Editing a minibinder against an Austropuccinia psidii protein

The target was the reverse transcriptase/retrotransposon-derived protein RNase H-like domain-containing protein of Austropuccinia psidii MF-1, possibly a single domain of it.

Target sequence: MTVDRVKAIESLRQALTTDALLLIPDFKLTFKLYIDASGDGLCAALHQVQIINDKPVEGPIFFISRKIKPTEARYGASQMKFLCLLWALEKLNYFLEGCVVELITNFTAVTSL

Starting binder sequence: MTIRLNMRKAFGEVLIQLFKFALKNGIDVATLVFYMELAIAVLRRRAEREEEEEEDEEEEEEEVEEVEEEMERLFREYIRRRRRRRQ

Predicted starting complex, target first:
Amino acid sequence: MTVDRVKAIESLRQALTTDALLLIPDFKLTFKLYIDASGDGLCAALHQVQIINDKPVEGPIFFISRKIKPTEARYGASQMKFLCLLWALEKLNYFLEGCVVELITNFTAVTSL
Amino acid sequence: MTIRLNMRKAFGEVLIQLFKFALKNGIDVATLVFYMELAIAVLRRRAEREEEEEEDEEEEEEEVEEVEEEMERLFREYIRRRRRRRQ
């Protein structure tokens, strides 16, 4: 995949996420935190399930992302996931202070306990 | 996979909760060491910011040291148990 094509895909993704309807956070409810780490960057999405028109609706609150650093490019898959997770928790700590967060993650070696 | 974190606790305690989860779920030793180093680096960076924001730097350093000691204790216990199971 060429650099120009990668840039075009990333621009489209950003446009779609900035145009998405976002829920207003309810700090009395549990947040859901999704993480995704790739060779291109780190991403996290914060969601909630809220009752809207008497029905449960899951939707996004907001998204964060950053590019990986050159020194991070050689980390293994598990290391990248923990990097992403710690980065996301640190970035969102102030926002999530006092709340309960469900981390939704896909660690390669974990299926169930 | 779902992990529930209680963010009412101090951030260092949140990182310990996640470390305990990683130990329980069979994460490889190299990744556990990586996590410990990363977590401590994050805590030290936060402590430096709080000093600049008029926080008590002695209390912040004590918290970092306490987290580091607890993670090391948990890691040593995990390694000891793992060696016994291999006999």

All structures and binding outcomes described here were predicted by computation, and none was measured.

The first candidate combined F11→R, A22→L, T31→Y and Y35→L, and the predicted effect was strongly negative. In the parent sequence, F11 in the first helix lay against target L89, E90 and N93, while A22 and the second helix's T31 and Y35 surrounded target F82. No reliable complex emerged. Adding charge and reshaping this largely hydrophobic fit may both have been costly.

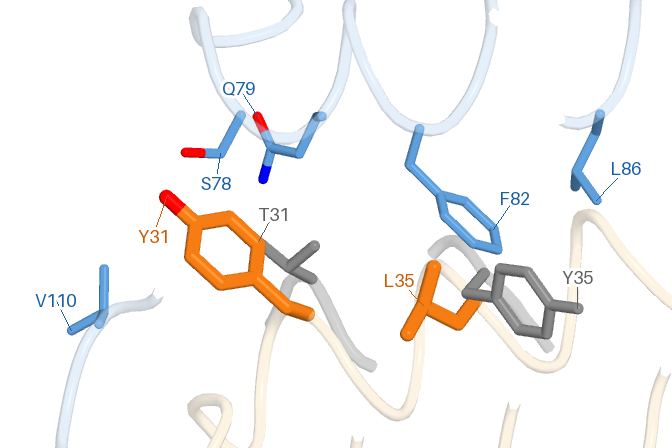
T31→Y and Y35→L near target S78, F82 and L86, with old side chains gray, new ones orange and target residues blue. Throughout, dashed lines are the polar contacts of just the one model drawn; the description keeps to bonds found in a majority of the models.

With R4→M, L5→A, L18→F and Y35→F, predicted binding was much weaker, and the binder's position became uncertain. L5, in the binder's strand, had contacted target L89 and L103, and L18 had met target L85. Alanine would leave a gap and phenylalanine might crowd its site, though neither edit was tested alone.

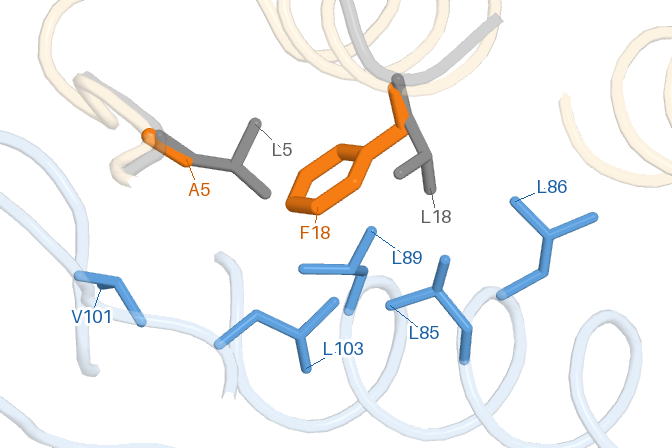
L5→A and L18→F with target L85, L89 and L103.

The pair M7→F and A22→G was predicted to be highly deleterious. In the loop after the strand, F7 kept methionine's contacts with target L96 and V101 and reached L89 and E97. However, binder residues 22 and 27 both lost hold of target F82. Glycine removes a methyl group and tends to destabilize helices, making it the likelier cause.

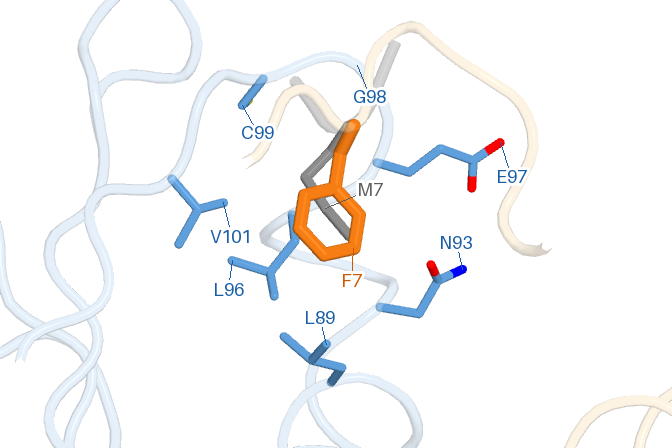
M7→F among target L89, L96, E97 and V101.

R8→P, L18→I, Y35→Q and R45→D together had a large negative predicted effect and left no dependable binding mode. R8 had hydrogen-bonded to the backbone of target G98, and R45 had formed a salt bridge with target E90. Proline cannot donate a hydrogen bond, aspartate could repel E90, and glutamine would offer less hydrophobic cover for target F82 and L86.

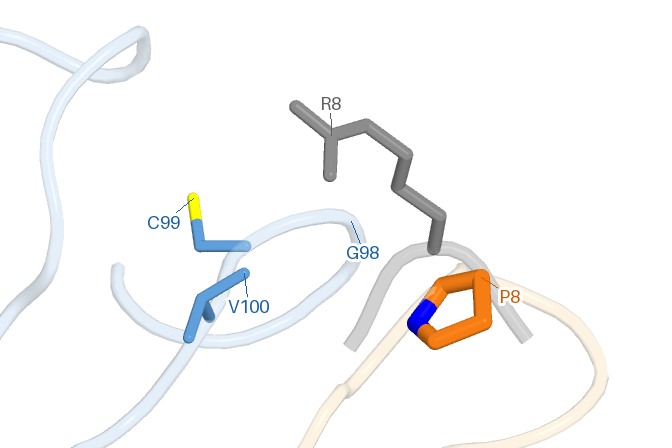
R8→P beside target G98, C99 and V100.

Combining M7→F with F21→L was predicted to be beneficial. F7 again reached target L89 while keeping its backbone hydrogen bonds to target G98 and C99. L21 met target V110, whereas F21 had made no consistent contact. Binder L18 also gained V110, although A22 left target F82. Better hydrophobic packing at either site could explain the gain. Both edits entered the parent sequence.

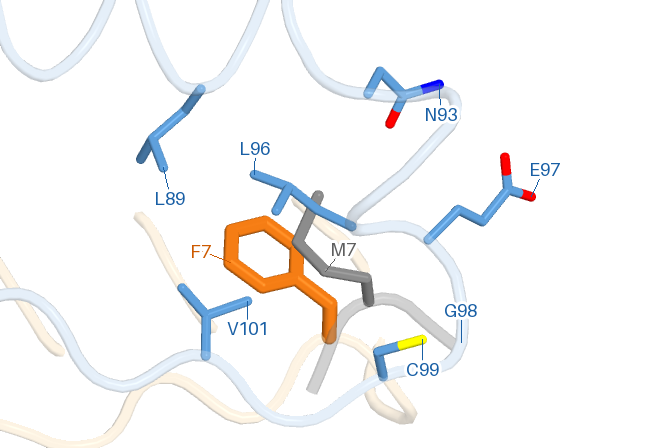
M7→F with target L89, L96, C99 and V101.

I3→L with I27→Q was predicted to be neutral, so the parent sequence stayed. L3 preserved the backbone hydrogen bond and packing with target L103 but lost target T111. Q27 rested against target A109, as isoleucine had. Both positions seemed to allow some variation.

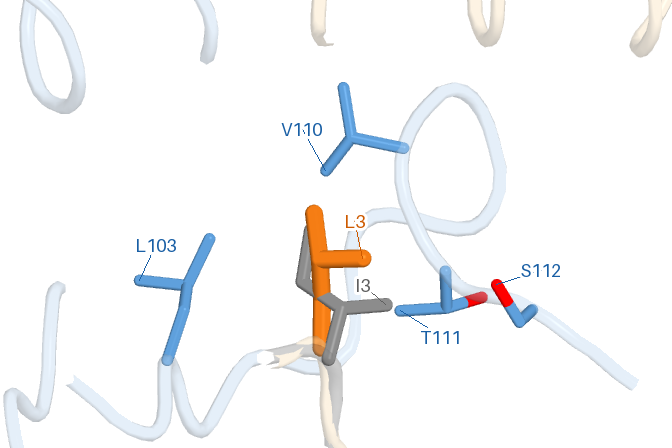
I3→L near target L103, V110 and T111.

Predicted binding was far weaker with N6→M, L15→M, I27→R and A30→Y. The methionines settled against target V100 and L86, and Y30 hydrogen-bonded to target Q79. Yet R27 gave up target A109, binder T2 lost target I104, and binder R8 lost its packing with target G98 and C99. The new contacts apparently did not compensate for those lost.

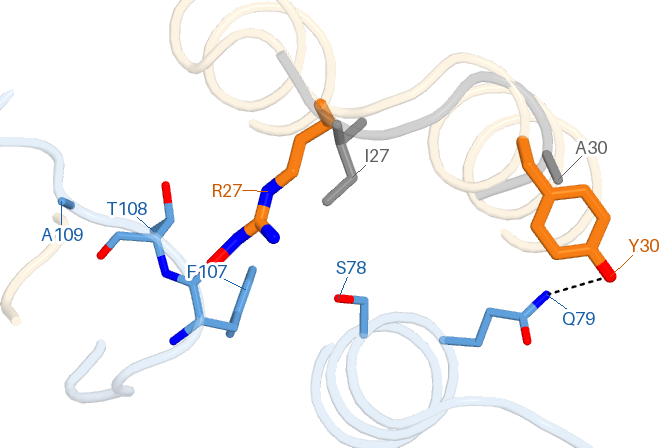
I27→R and A30→Y near target S78, Q79 and A109.

The next candidate carried T2→I, L21→Y, T31→E and A39→E, and was predicted to be strongly deleterious. It could not be placed reliably. T2 had lain against target E102 and I104, L21 against V110, T31 against S78 and F82, and A39 near L86. The glutamates would put charge beside hydrophobic target side chains, a plausible cost.

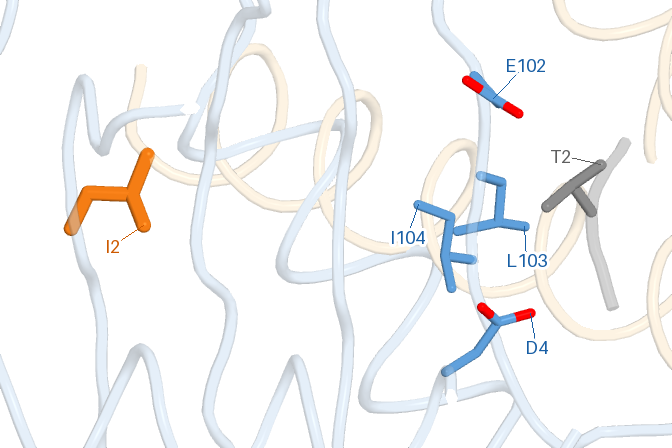
T2→I near target E102 and I104, with the variant overlaid on the earlier design's pose.

For L5→G, L18→K, Y35→E and R46→M, the predicted effect was sharply negative, with no convincing complex. The first three edits replaced hydrophobic partners of target L103, L85 and F82 with a gap or a charge. Methionine also lacked the polar group with which R46 had hydrogen-bonded to target N93. Any of these could have contributed.

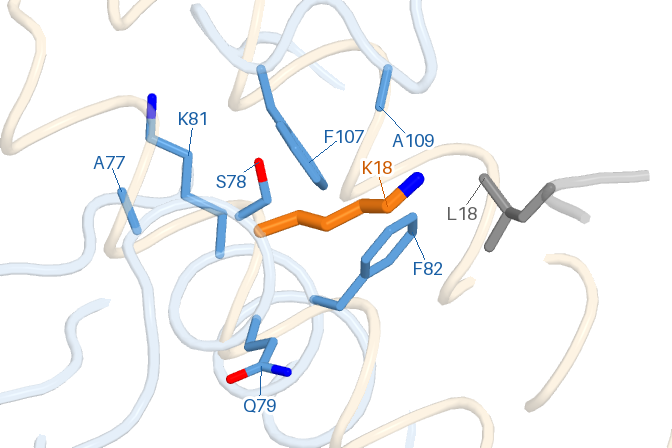
L18→K near target K81, F82 and F107, with the variant overlaid on the earlier design's pose.

M1→N, L5→F, F34→R and V42→L also made predicted binding much weaker, leaving the pose unresolved. Binder M1 had contacted target T111, F34 had rested on target Y75 and Q79, and V42 on target E90. Losing the aromatic ring at 34, or enlarging the side chains at 5 and 42, may have spoiled the fit.

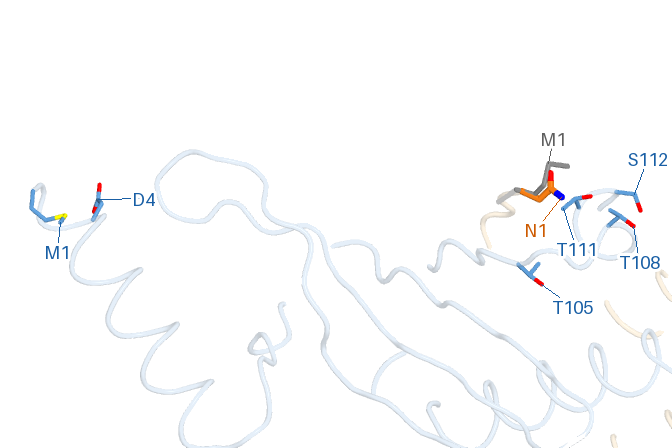
Binder M1→N near target T105, T108 and T111.

The set M1→Q, N25→H, A39→S and R45→E was predicted to be very deleterious and gave no trustworthy pose. N25 had hydrogen-bonded to the target backbone at T108, A109 and T111, an arrangement histidine might not reproduce. E45 would replace the salt bridge to target E90 with like charges.

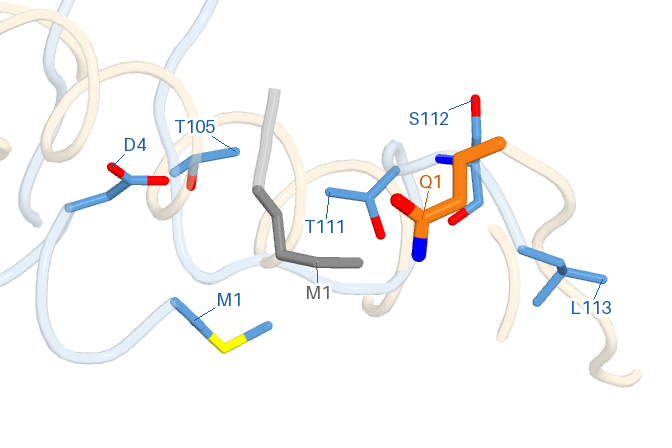
Binder M1→Q near target T105, T111 and L113, with the variant overlaid on the earlier design's pose.

F7→L and L18→M had a strongly negative predicted effect. L7 kept target L96 and V101 but fell short of L89. M18 kept target L85 but lost V110, as did binder L21, and the backbone hydrogen bond between binder A22 and target A109 disappeared. These conservative edits apparently loosened both hydrophobic sites.

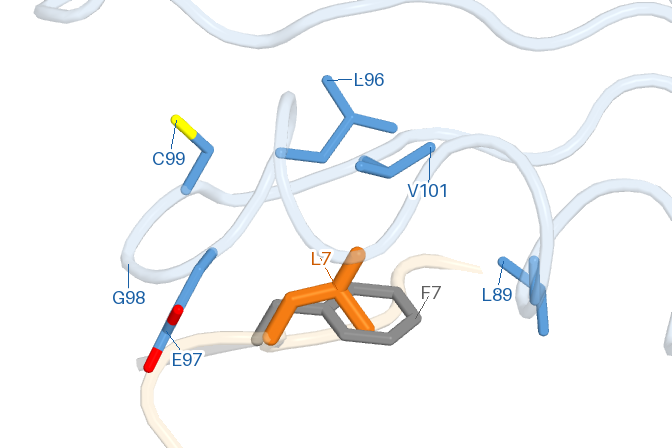
F7→L among target L89, L96 and V101.

With Y35→I and L38→E, predicted binding was weaker. I35 retained target F82 but lost L86, and E38 only grazed target L83 and L86, which leucine had packed against. The first helix again lost its links to target A109 and V110. Reduced cover over L86 offered one explanation.

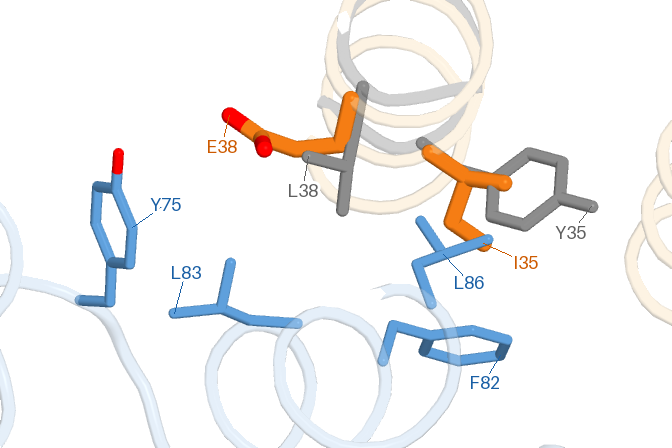
Y35→I and L38→E facing target F82, L83 and L86.

K24→Y, A30→L, T31→D and R45→L were predicted to be markedly deleterious. Y24 and L30 found no lasting partner, D31 only brushed target S78, Q79 and F82, and L45 gave up the salt bridge to target E90. Losing threonine's packing and arginine's charge pairing probably mattered, along with lost contacts at target A109 and V110.

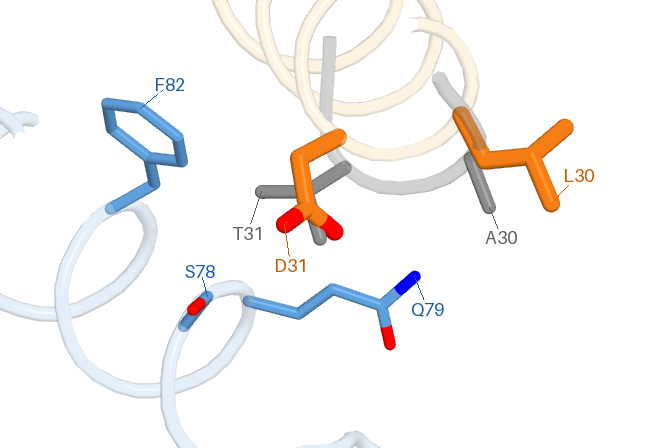
T31→D and A30→L near target S78, Q79 and F82.

R4→N with A22→F produced a large negative predicted effect and no credible complex. R4 had been only marginally involved, whereas A22 had sat close enough to target A109 for a backbone hydrogen bond. A phenyl ring may not have fitted there.

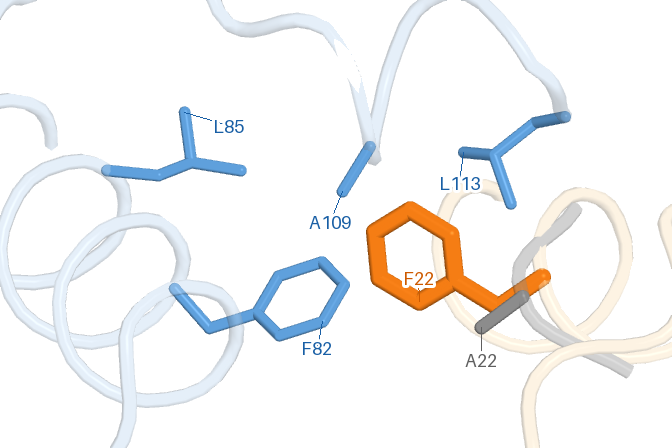
A22→F among target F82, L85, A109 and L113.

For N6→D, K20→R, E37→R and L38→E, the predicted effect was positive. D6 stayed peripheral, R20 and R37 made no sustained target contact, and E38 again only grazed target L83 and L86. Binder T31 gained target Q79 and A39 gained target L86, while N25 lost its hydrogen bond to target T111. These contacts did not clearly explain the improvement. E38 was tolerated here, suggesting that Y35→I had been the earlier liability. All four edits were kept.

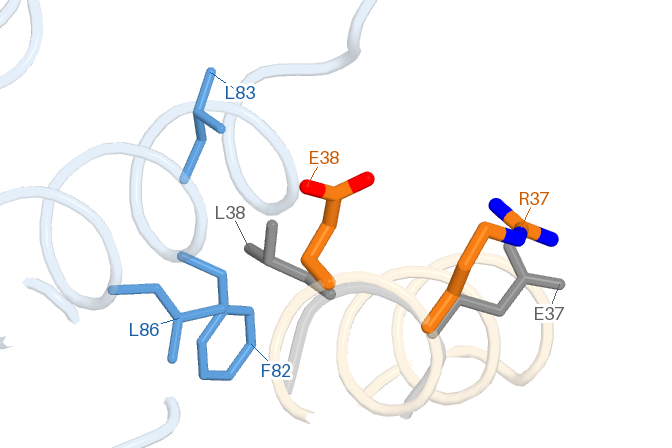
L38→E and E37→R with target F82, L83 and L86.

This candidate was the best overall, with a confidently modelled interface and much stronger predicted binding than the starting design. It carried N6→D, M7→F, K20→R, F21→L, E37→R and L38→E.

Final binder sequence: MTIRLDFRKAFGEVLIQLFRLALKNGIDVATLVFYMREAIAVLRRRAEREEEEEEDEEEEEEEVEEVEEEMERLFREYIRRRRRRRQ

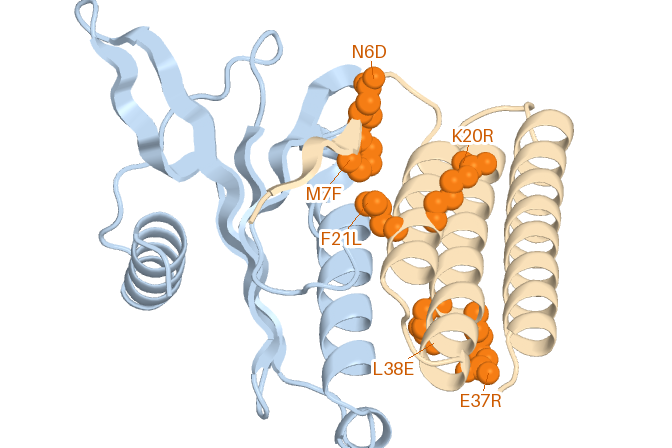
The final complex, with the target pale blue, the binder pale orange and side chains that differ from the start as orange spheres.

The predictions favored a binder whose strand and adjoining loops made backbone hydrogen bonds with target G98, C99, V101, L103 and T105. Leucine at binder position 5 covered target L103, and phenylalanine at 7 reached target L89, L96 and V101. In the helices, binder F11 and L18 met target L89 and L85, while a small A22, a compact T31 and an aromatic Y35 surrounded target F82. Leucine at 21 accompanied an improvement, though its V110 contact did not persist. Polar support came from binder N25 at target A109, R45 and R49 at target E90, and R46 at target N93.

The predictions disfavored candidates with glycine or bulky residues at binder position 22, charge at 11, 18 or 31, replacements for L5 or Y35, or loss of the positive charge at 45. Positions 3 and 38 were more forgiving. Because every edit came with others, these preferences remain inferences about individual residues.